The target is a chalcone isomerase domain-containing protein from Bacteriovoracales.

Target sequence: MIKLMRMTVALFFLLTCANALSGQLRLVGKGTLSYFIWNVYEVSYFKNSSDNVELLKIRYLRDVDRTISQEGWRESLKKYDNIEKQIKLFVDSSVDVKEGDVISIYKLNGNKVVIKKNDKVILESTDDKKLYFLAHAPWLGEYPVDSGLKRDLLK

Starting binder sequence: SELEDELSRLIAALPEEQGLRLVMLFFFKFPRKGAEESNSRRIKLSDLSEEALREFKRELRAAVAAQ

All structures and binding effects here are computed predictions, not laboratory measurements.

## Arg41 to Gly

The starting binder is our first template, the best design so far against which a mutant is judged. Its loop residue Arg41, which forms a salt bridge with target Asp152, changes to Gly. Predicted binding is on par with the template, so Arg stays.

Gly41 makes a backbone hydrogen bond with target Phe36, and binder Ile43 settles against that same residue. These gains may offset the lost salt bridge.

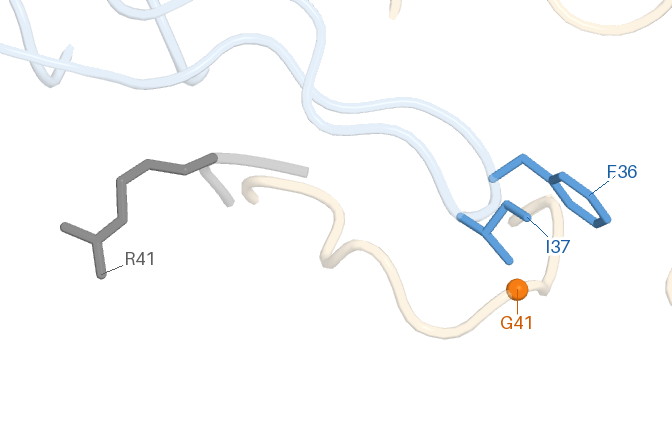
Arg41 to Gly, with the old binder overlaid on the new pose, the old residue in gray, the new in orange, and target Phe36 and Ile37 in blue. The close-ups each come from a single predicted structure, whose polar contacts are dashed; the description keeps to bonds found in a majority of the models.

## Asn39 to Ser

Asn39, in the binder's loop, has no lasting contact with the target. The binder bearing Ser here is predicted to perform like the template and is set aside. Ser39 only grazes target Thr32 and Ser34, so neither side chain seems to contribute much.

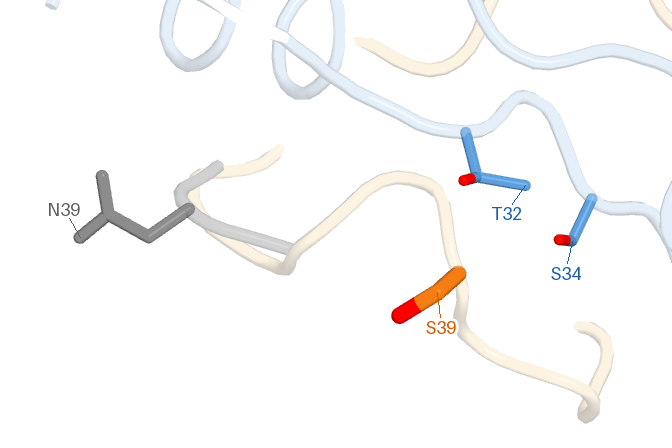
Asn39 to Ser near target Thr32 and Ser34, with the old binder overlaid on the new pose.

## Glu16 to Asp

On the binder's second helix, Glu16 rests against target Trp38, hydrogen bonds to it, and forms a salt bridge with target Arg62. Set against the template, the Asp mutant is indistinguishable in modelled binding, and Glu stays. The shorter acid keeps all these interactions, which probably explains the tie.

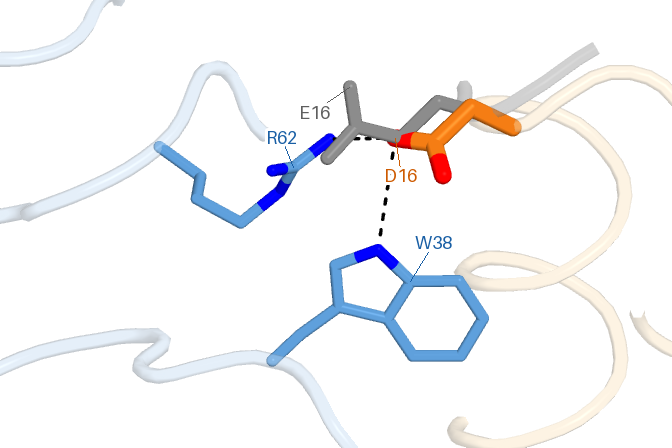
Glu16 to Asp beside target Trp38 and Arg62.

## Leu25 to Val

Further along that helix, Leu25 lies against target Glu71. With Val in its place, the binder is expected to bind more loosely than the template, so Leu remains.

Val25 still touches Glu71, and the contacts do not explain the loss. One possibility is that Val, which branches close to the backbone, suits a helix less well.

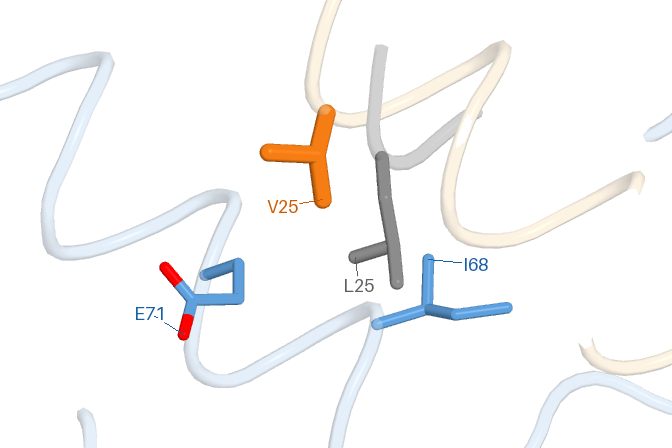
Leu25 to Val with target Ile68 and Glu71.

## Ala12 to Leu

Ala12 sits on the binder's first helix without consistently touching the target. The binder bearing Leu here outperforms the template in the predictions and becomes the new template.

Leu12 reaches target Phe36, a loop residue already contacted by binder Ser8, Ile11 and Leu45. The larger hydrophobic side chain probably shields more of the ring from water. Elsewhere, binder Arg32 gains a hydrogen bond to the backbone of target Val145.

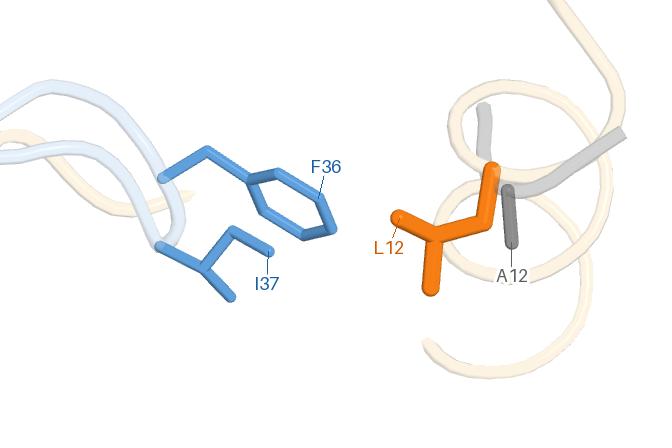
Ala12 to Leu beside target Phe36 and Ile37.

## Arg41 to Gly alongside Leu12

In the Leu12 template, binder Arg41 hydrogen bonds to the backbones of target Ser34 and Gly148 and leans on target Gly148 and Leu149. It pairs with target Asp152, but also sits near the positive charge of target Arg151. When the Gly mutant is set against this template, its predicted binding is superior, and the template now carries both Leu12 and Gly41.

Gly41 keeps the Ser34 bond and adds one from its backbone to target Asp146. Binder Ser40 gains a hydrogen bond to Arg151, while binder Arg42 loses its contacts with target Ser34 and Phe36. Relief of charge repulsion may be the benefit. The starting binder lacks that close approach to Arg151, which could be why the same change is neutral there.

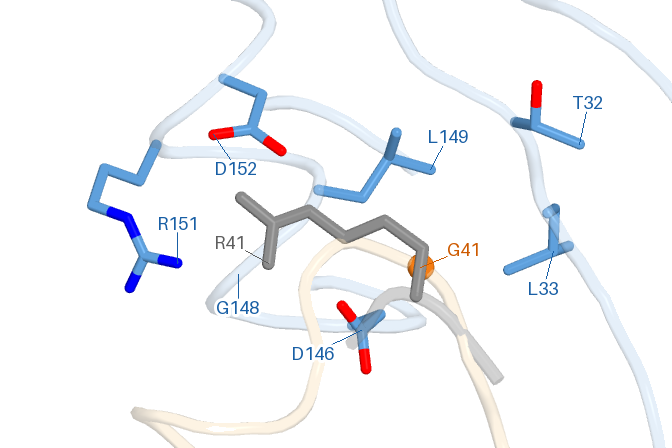
Arg41 to Gly among target Thr32, Leu33, Asp146, Gly148, Leu149, Arg151 and Asp152.

## Leu20 to Lys

Leu20, on the binder's second helix, nestles against target Trp38 and Arg62. The Lys mutant is predicted to bind far more loosely than the template and is dropped.

Lys20 still touches Trp38 and hydrogen bonds to the backbone of target Asp63, but loses the Arg62 contact. That bond probably cannot repay the cost of putting a positive charge in a partly sheltered spot near an arginine.

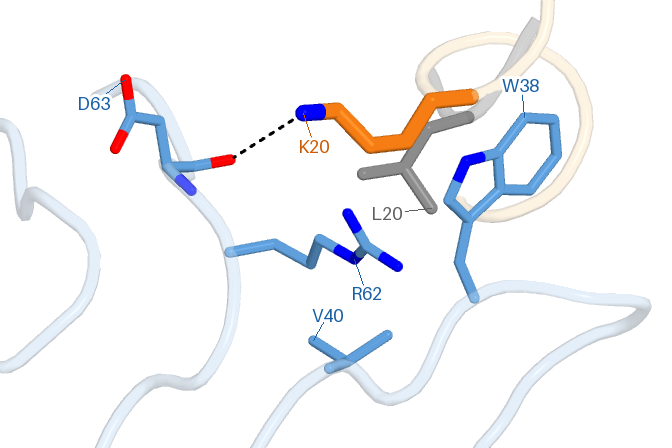
Leu20 to Lys with target Trp38, Val40, Arg62 and Asp63.

## Leu45 to Tyr

From the binder's loop, Leu45 presses against target Phe36. The binder bearing Tyr here is computed to underperform the template, so Leu stays.

Tyr45 finds no stable partner, and the binder shifts on the target. Binder Pro31 and Arg32 make new contacts, but hydrogen bonds are lost, including the one from binder Gly41 to target Ser34. The bulky ring may not fit where Leu does.

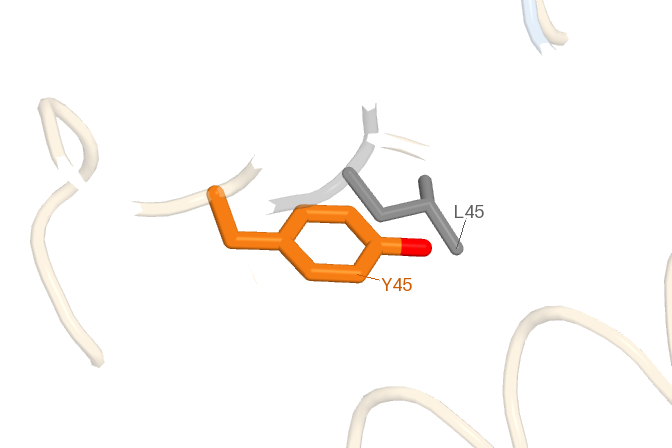
Leu45 to Tyr, with the old binder overlaid on the new pose and no target residue near enough to draw.

## Phe28 to Gln

Phe28, on the binder's second helix, lies across a target helix at Ile68, Glu71, Gly72 and Glu75. Compared with the template, the Gln mutant has inferior predicted binding and is not kept.

Gln28 trades that packing for a hydrogen bond to the backbone of Ile68. Having no side chain, Gly72 probably leaves a shallow hollow that a flat ring covers better.

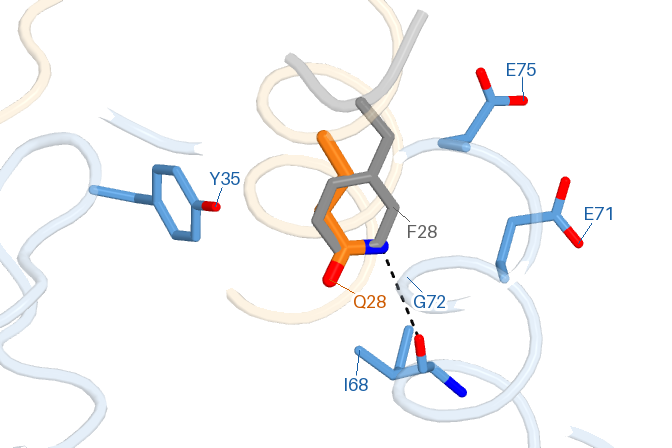
Phe28 to Gln with target Tyr35, Ile68, Glu71, Gly72 and Glu75.

## Leu20 to Met

This mutant puts Met in place of binder Leu20, which contacts target Trp38 and Arg62. Its expected binding is on par with the template, which keeps Leu. Met20 touches the same residues, suggesting that another uncharged, greasy side chain can do the job.

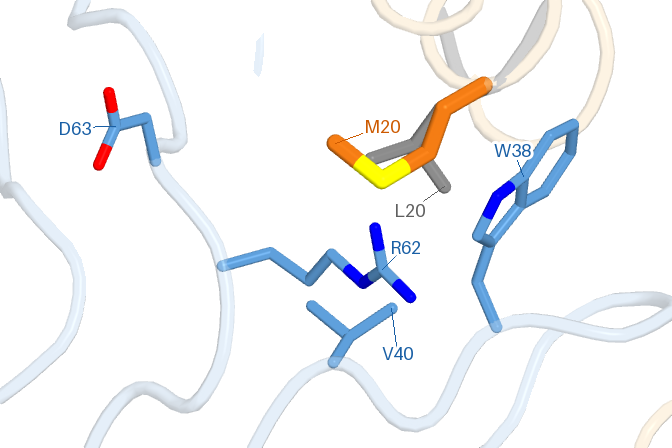
Leu20 to Met with target Trp38, Val40, Arg62 and Asp63.

## Ser40 to Gly

Ser40, in the binder's loop, hydrogen bonds to target Arg151 and Asp152. The binder bearing Gly here performs like the template in the predictions, and Ser stays.

Gly40 only brushes the target, around Thr32, Asp146, Gly148, Leu149 and Asp152. The serine's bonds may be worth little, or added flexibility may make up for them.

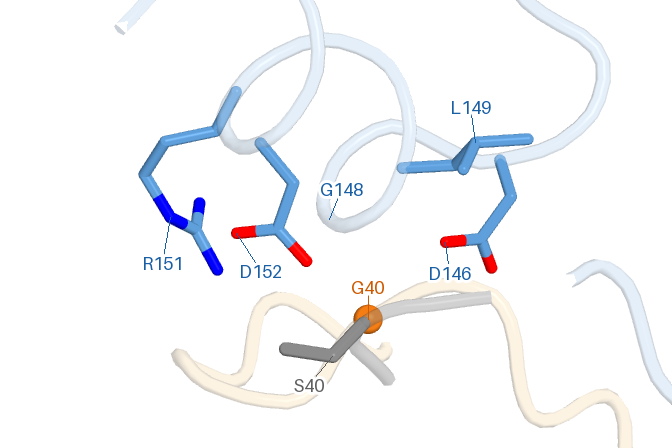
Ser40 to Gly near target Asp146, Gly148, Leu149, Arg151 and Asp152.

## Phe28 to Arg

Binder Phe28 covers target Ile68 and Gly72 as well as the acidic Glu71 and Glu75. Set against the template, the Arg mutant shows weaker modelled binding and is left behind.

Arg28 lies against Gly72 and Glu75 but loses Ile68 and Glu71, and it forms no salt bridge. As with Gln, giving up the ring's broad coverage is the likely cost.

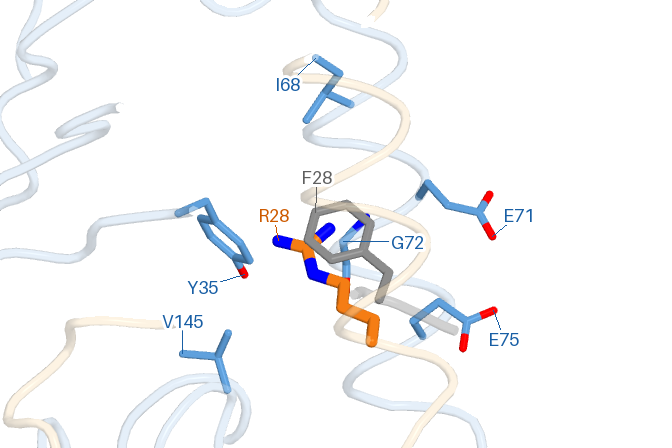
Phe28 to Arg with target Tyr35, Ile68, Glu71, Gly72, Glu75 and Val145.

## Leu20 to Phe

Here an aromatic ring replaces binder Leu20, the neighbor of target Trp38 and Arg62. The mutant is predicted to bind about as tightly as the template, so Leu remains.

Phe20 keeps both partners and also reaches target Val40, Val64 and Ile68. Binder Glu17 gains a salt bridge with Arg62, while binder Val23 loses touch with target Tyr35. Taken with Met and Lys, this suggests that hydrophobic character matters more here than extra contact.

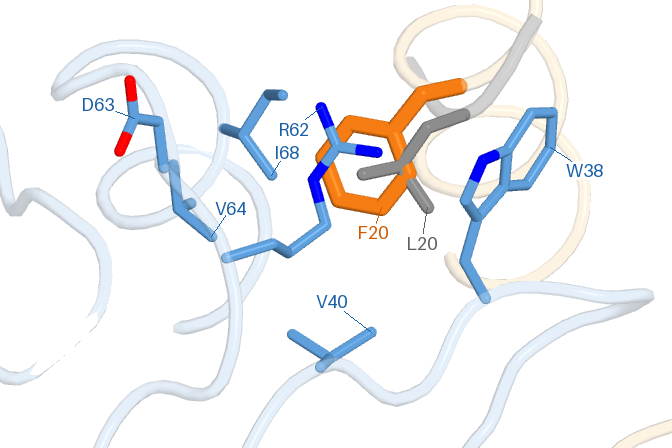
Leu20 to Phe among target Trp38, Val40, Arg62, Asp63, Val64 and Ile68.

## Ser40 to Thr

Thr adds a methyl group to binder Ser40, the hydrogen bond partner of target Arg151 and Asp152. The binder bearing it is predicted to underperform the template and is dropped.

Thr40 merely skims target Phe36. The binder shifts, and its Gly41 loses the bonds to target Ser34 and Asp146. Since Gly is tolerated at position 40, the trouble is probably a branched side chain disturbing the loop, more than the loss of the serine's bonds.

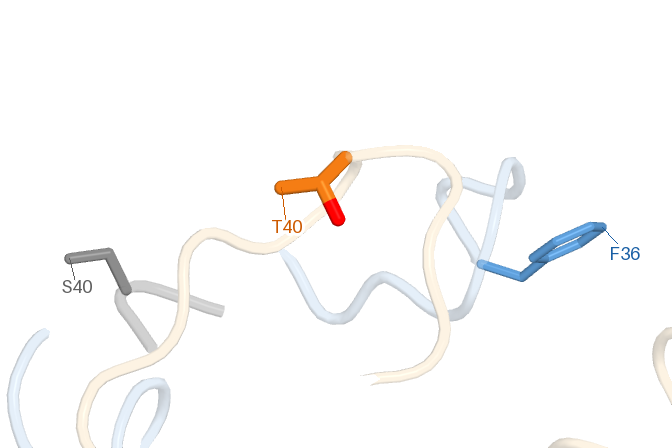
Ser40 to Thr near target Phe36, with the old binder overlaid on the new pose.

## Glu36 to Ser

The binder's loop residue Glu36 makes only glancing contact with target Ser147, Gly148 and Arg151. Next to the template, the Ser mutant is indistinguishable in computed binding, and Glu stays. Ser36 just grazes Ser147, consistent with a position on the fringe of the interface.

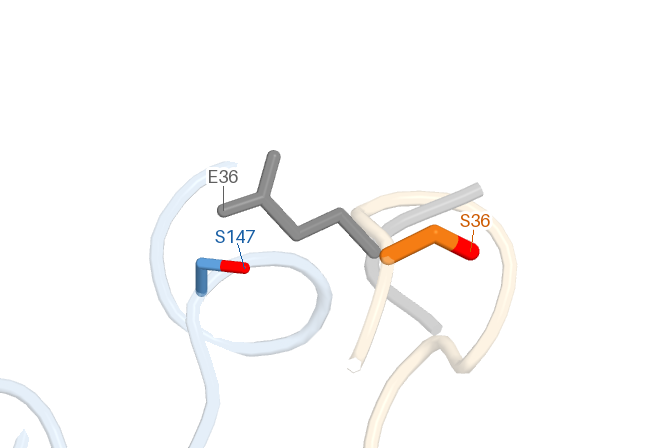
Glu36 to Ser near target Ser147.

## Ile11 to Glu

Ile11, on the binder's first helix, sits against the rings of target Phe36 and Trp38. With Glu here, predicted binding is far looser than the template's, and the change is discarded.

The mutant cannot be placed reliably on the target, so its contacts are unknown. Burying a negative charge against those rings would plausibly be costly.

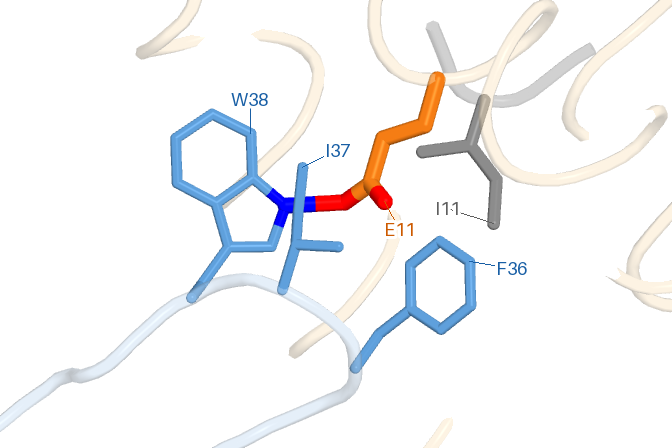
Ile11 to Glu with target Phe36, Ile37 and Trp38.

## Val23 to Glu

Val23, on the binder's second helix, tucks against target Tyr35 and Trp38. The binder bearing Glu here is predicted to underperform the template by a wide margin, so Val stays.

Glu23 keeps those neighbors, touches target Phe36 and hydrogen bonds to its backbone. However, binder Leu12 loses Phe36, and binder Glu16 loses its hydrogen bond to Trp38. Stripping water from an acid in this aromatic patch likely costs more than the new contacts return.

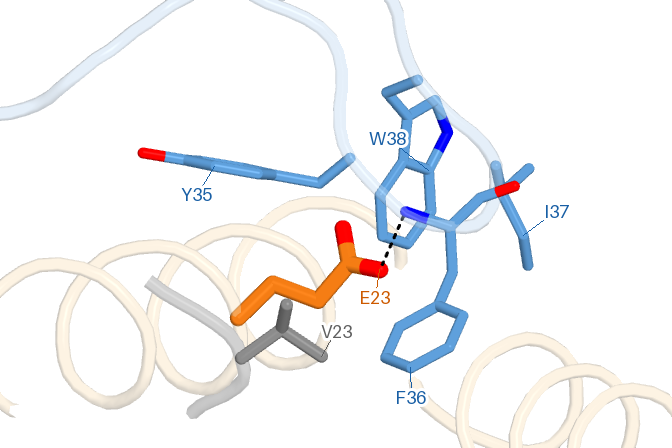
Val23 to Glu with target Tyr35, Phe36, Ile37 and Trp38.

## Ile11 to Tyr

This change puts a large aromatic side chain where binder Ile11 meets target Phe36 and Trp38. Set against the template, the mutant is far inferior in predicted binding and is not kept.

Tyr11 touches both rings, but the binder moves, and its Ser8 and Leu12 lose Phe36 while its Val23 and Phe27 pick it up. Tyr is probably too large. Together with Glu, it points to a need for a compact, nonpolar residue.

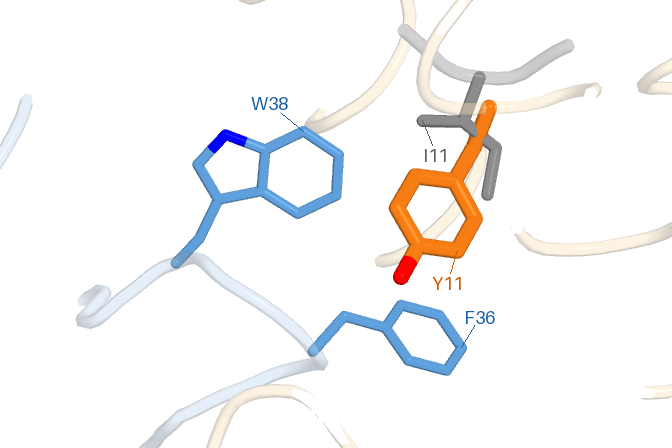
Ile11 to Tyr beside target Phe36 and Trp38.

## Glu36 to Gln

Gln removes the charge from binder Glu36, which lightly brushes target Ser147, Gly148 and Arg151. Expected binding is on par with the template, which stays as it is. Gln36 makes only faint contact with target Asp146, Ser147 and Gly148, so the charge here appears to matter little.

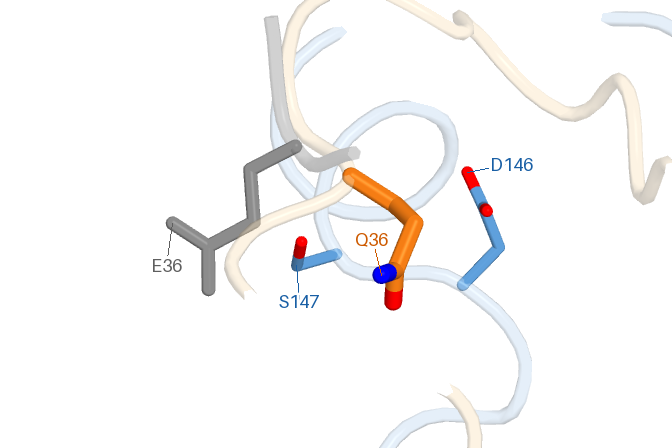
Glu36 to Gln near target Asp146 and Ser147.

## What the predictions favor

The best design of the series carries Ala12 to Leu and Arg41 to Gly, and its predicted binding is far better than the starting binder's.

Final binder sequence: SELEDELSRLILALPEEQGLRLVMLFFFKFPRKGAEESNSGRIKLSDLSEEALREFKRELRAAVAAQ

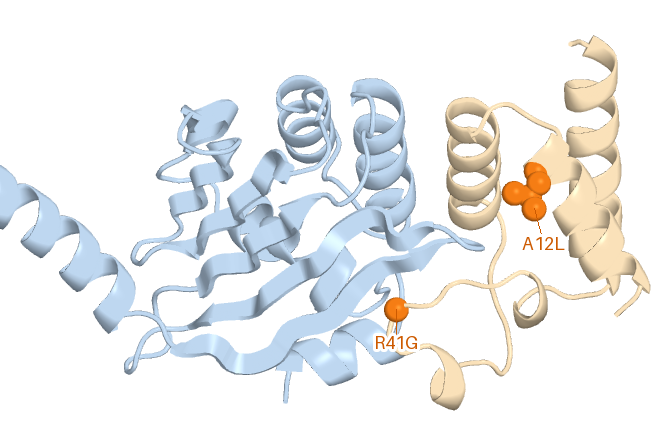
The final complex, with the target in pale blue, the binder in pale orange, and the Ala12 to Leu and Arg41 to Gly changes as orange spheres.

Above all, the predictions favor a well-fitted hydrophobic surface around target Tyr35, Phe36 and Trp38. On the binder, that means compact, nonpolar Ile11 and Val23, Leu at positions 12 and 45, and Leu, Met or Phe at position 20. Against the target helix running through Ile68 to Glu75, they prefer binder Phe28 to Gln or Arg, and Leu25 to Val.

The binder's loop holds target Ser34 through backbone hydrogen bonds and fares best with small residues: Ser or Gly at position 40 and, with Leu12 present, Gly at 41. Binder position 16 accepts either acid opposite target Arg62, and binder positions 36 and 39 tolerate the polar changes tried.

The predictions argue against branching at binder position 40, bulky Tyr at 11 or 45, and charge in the hydrophobic patch formed by 11, 20 and 23, even when that charge brings a new hydrogen bond.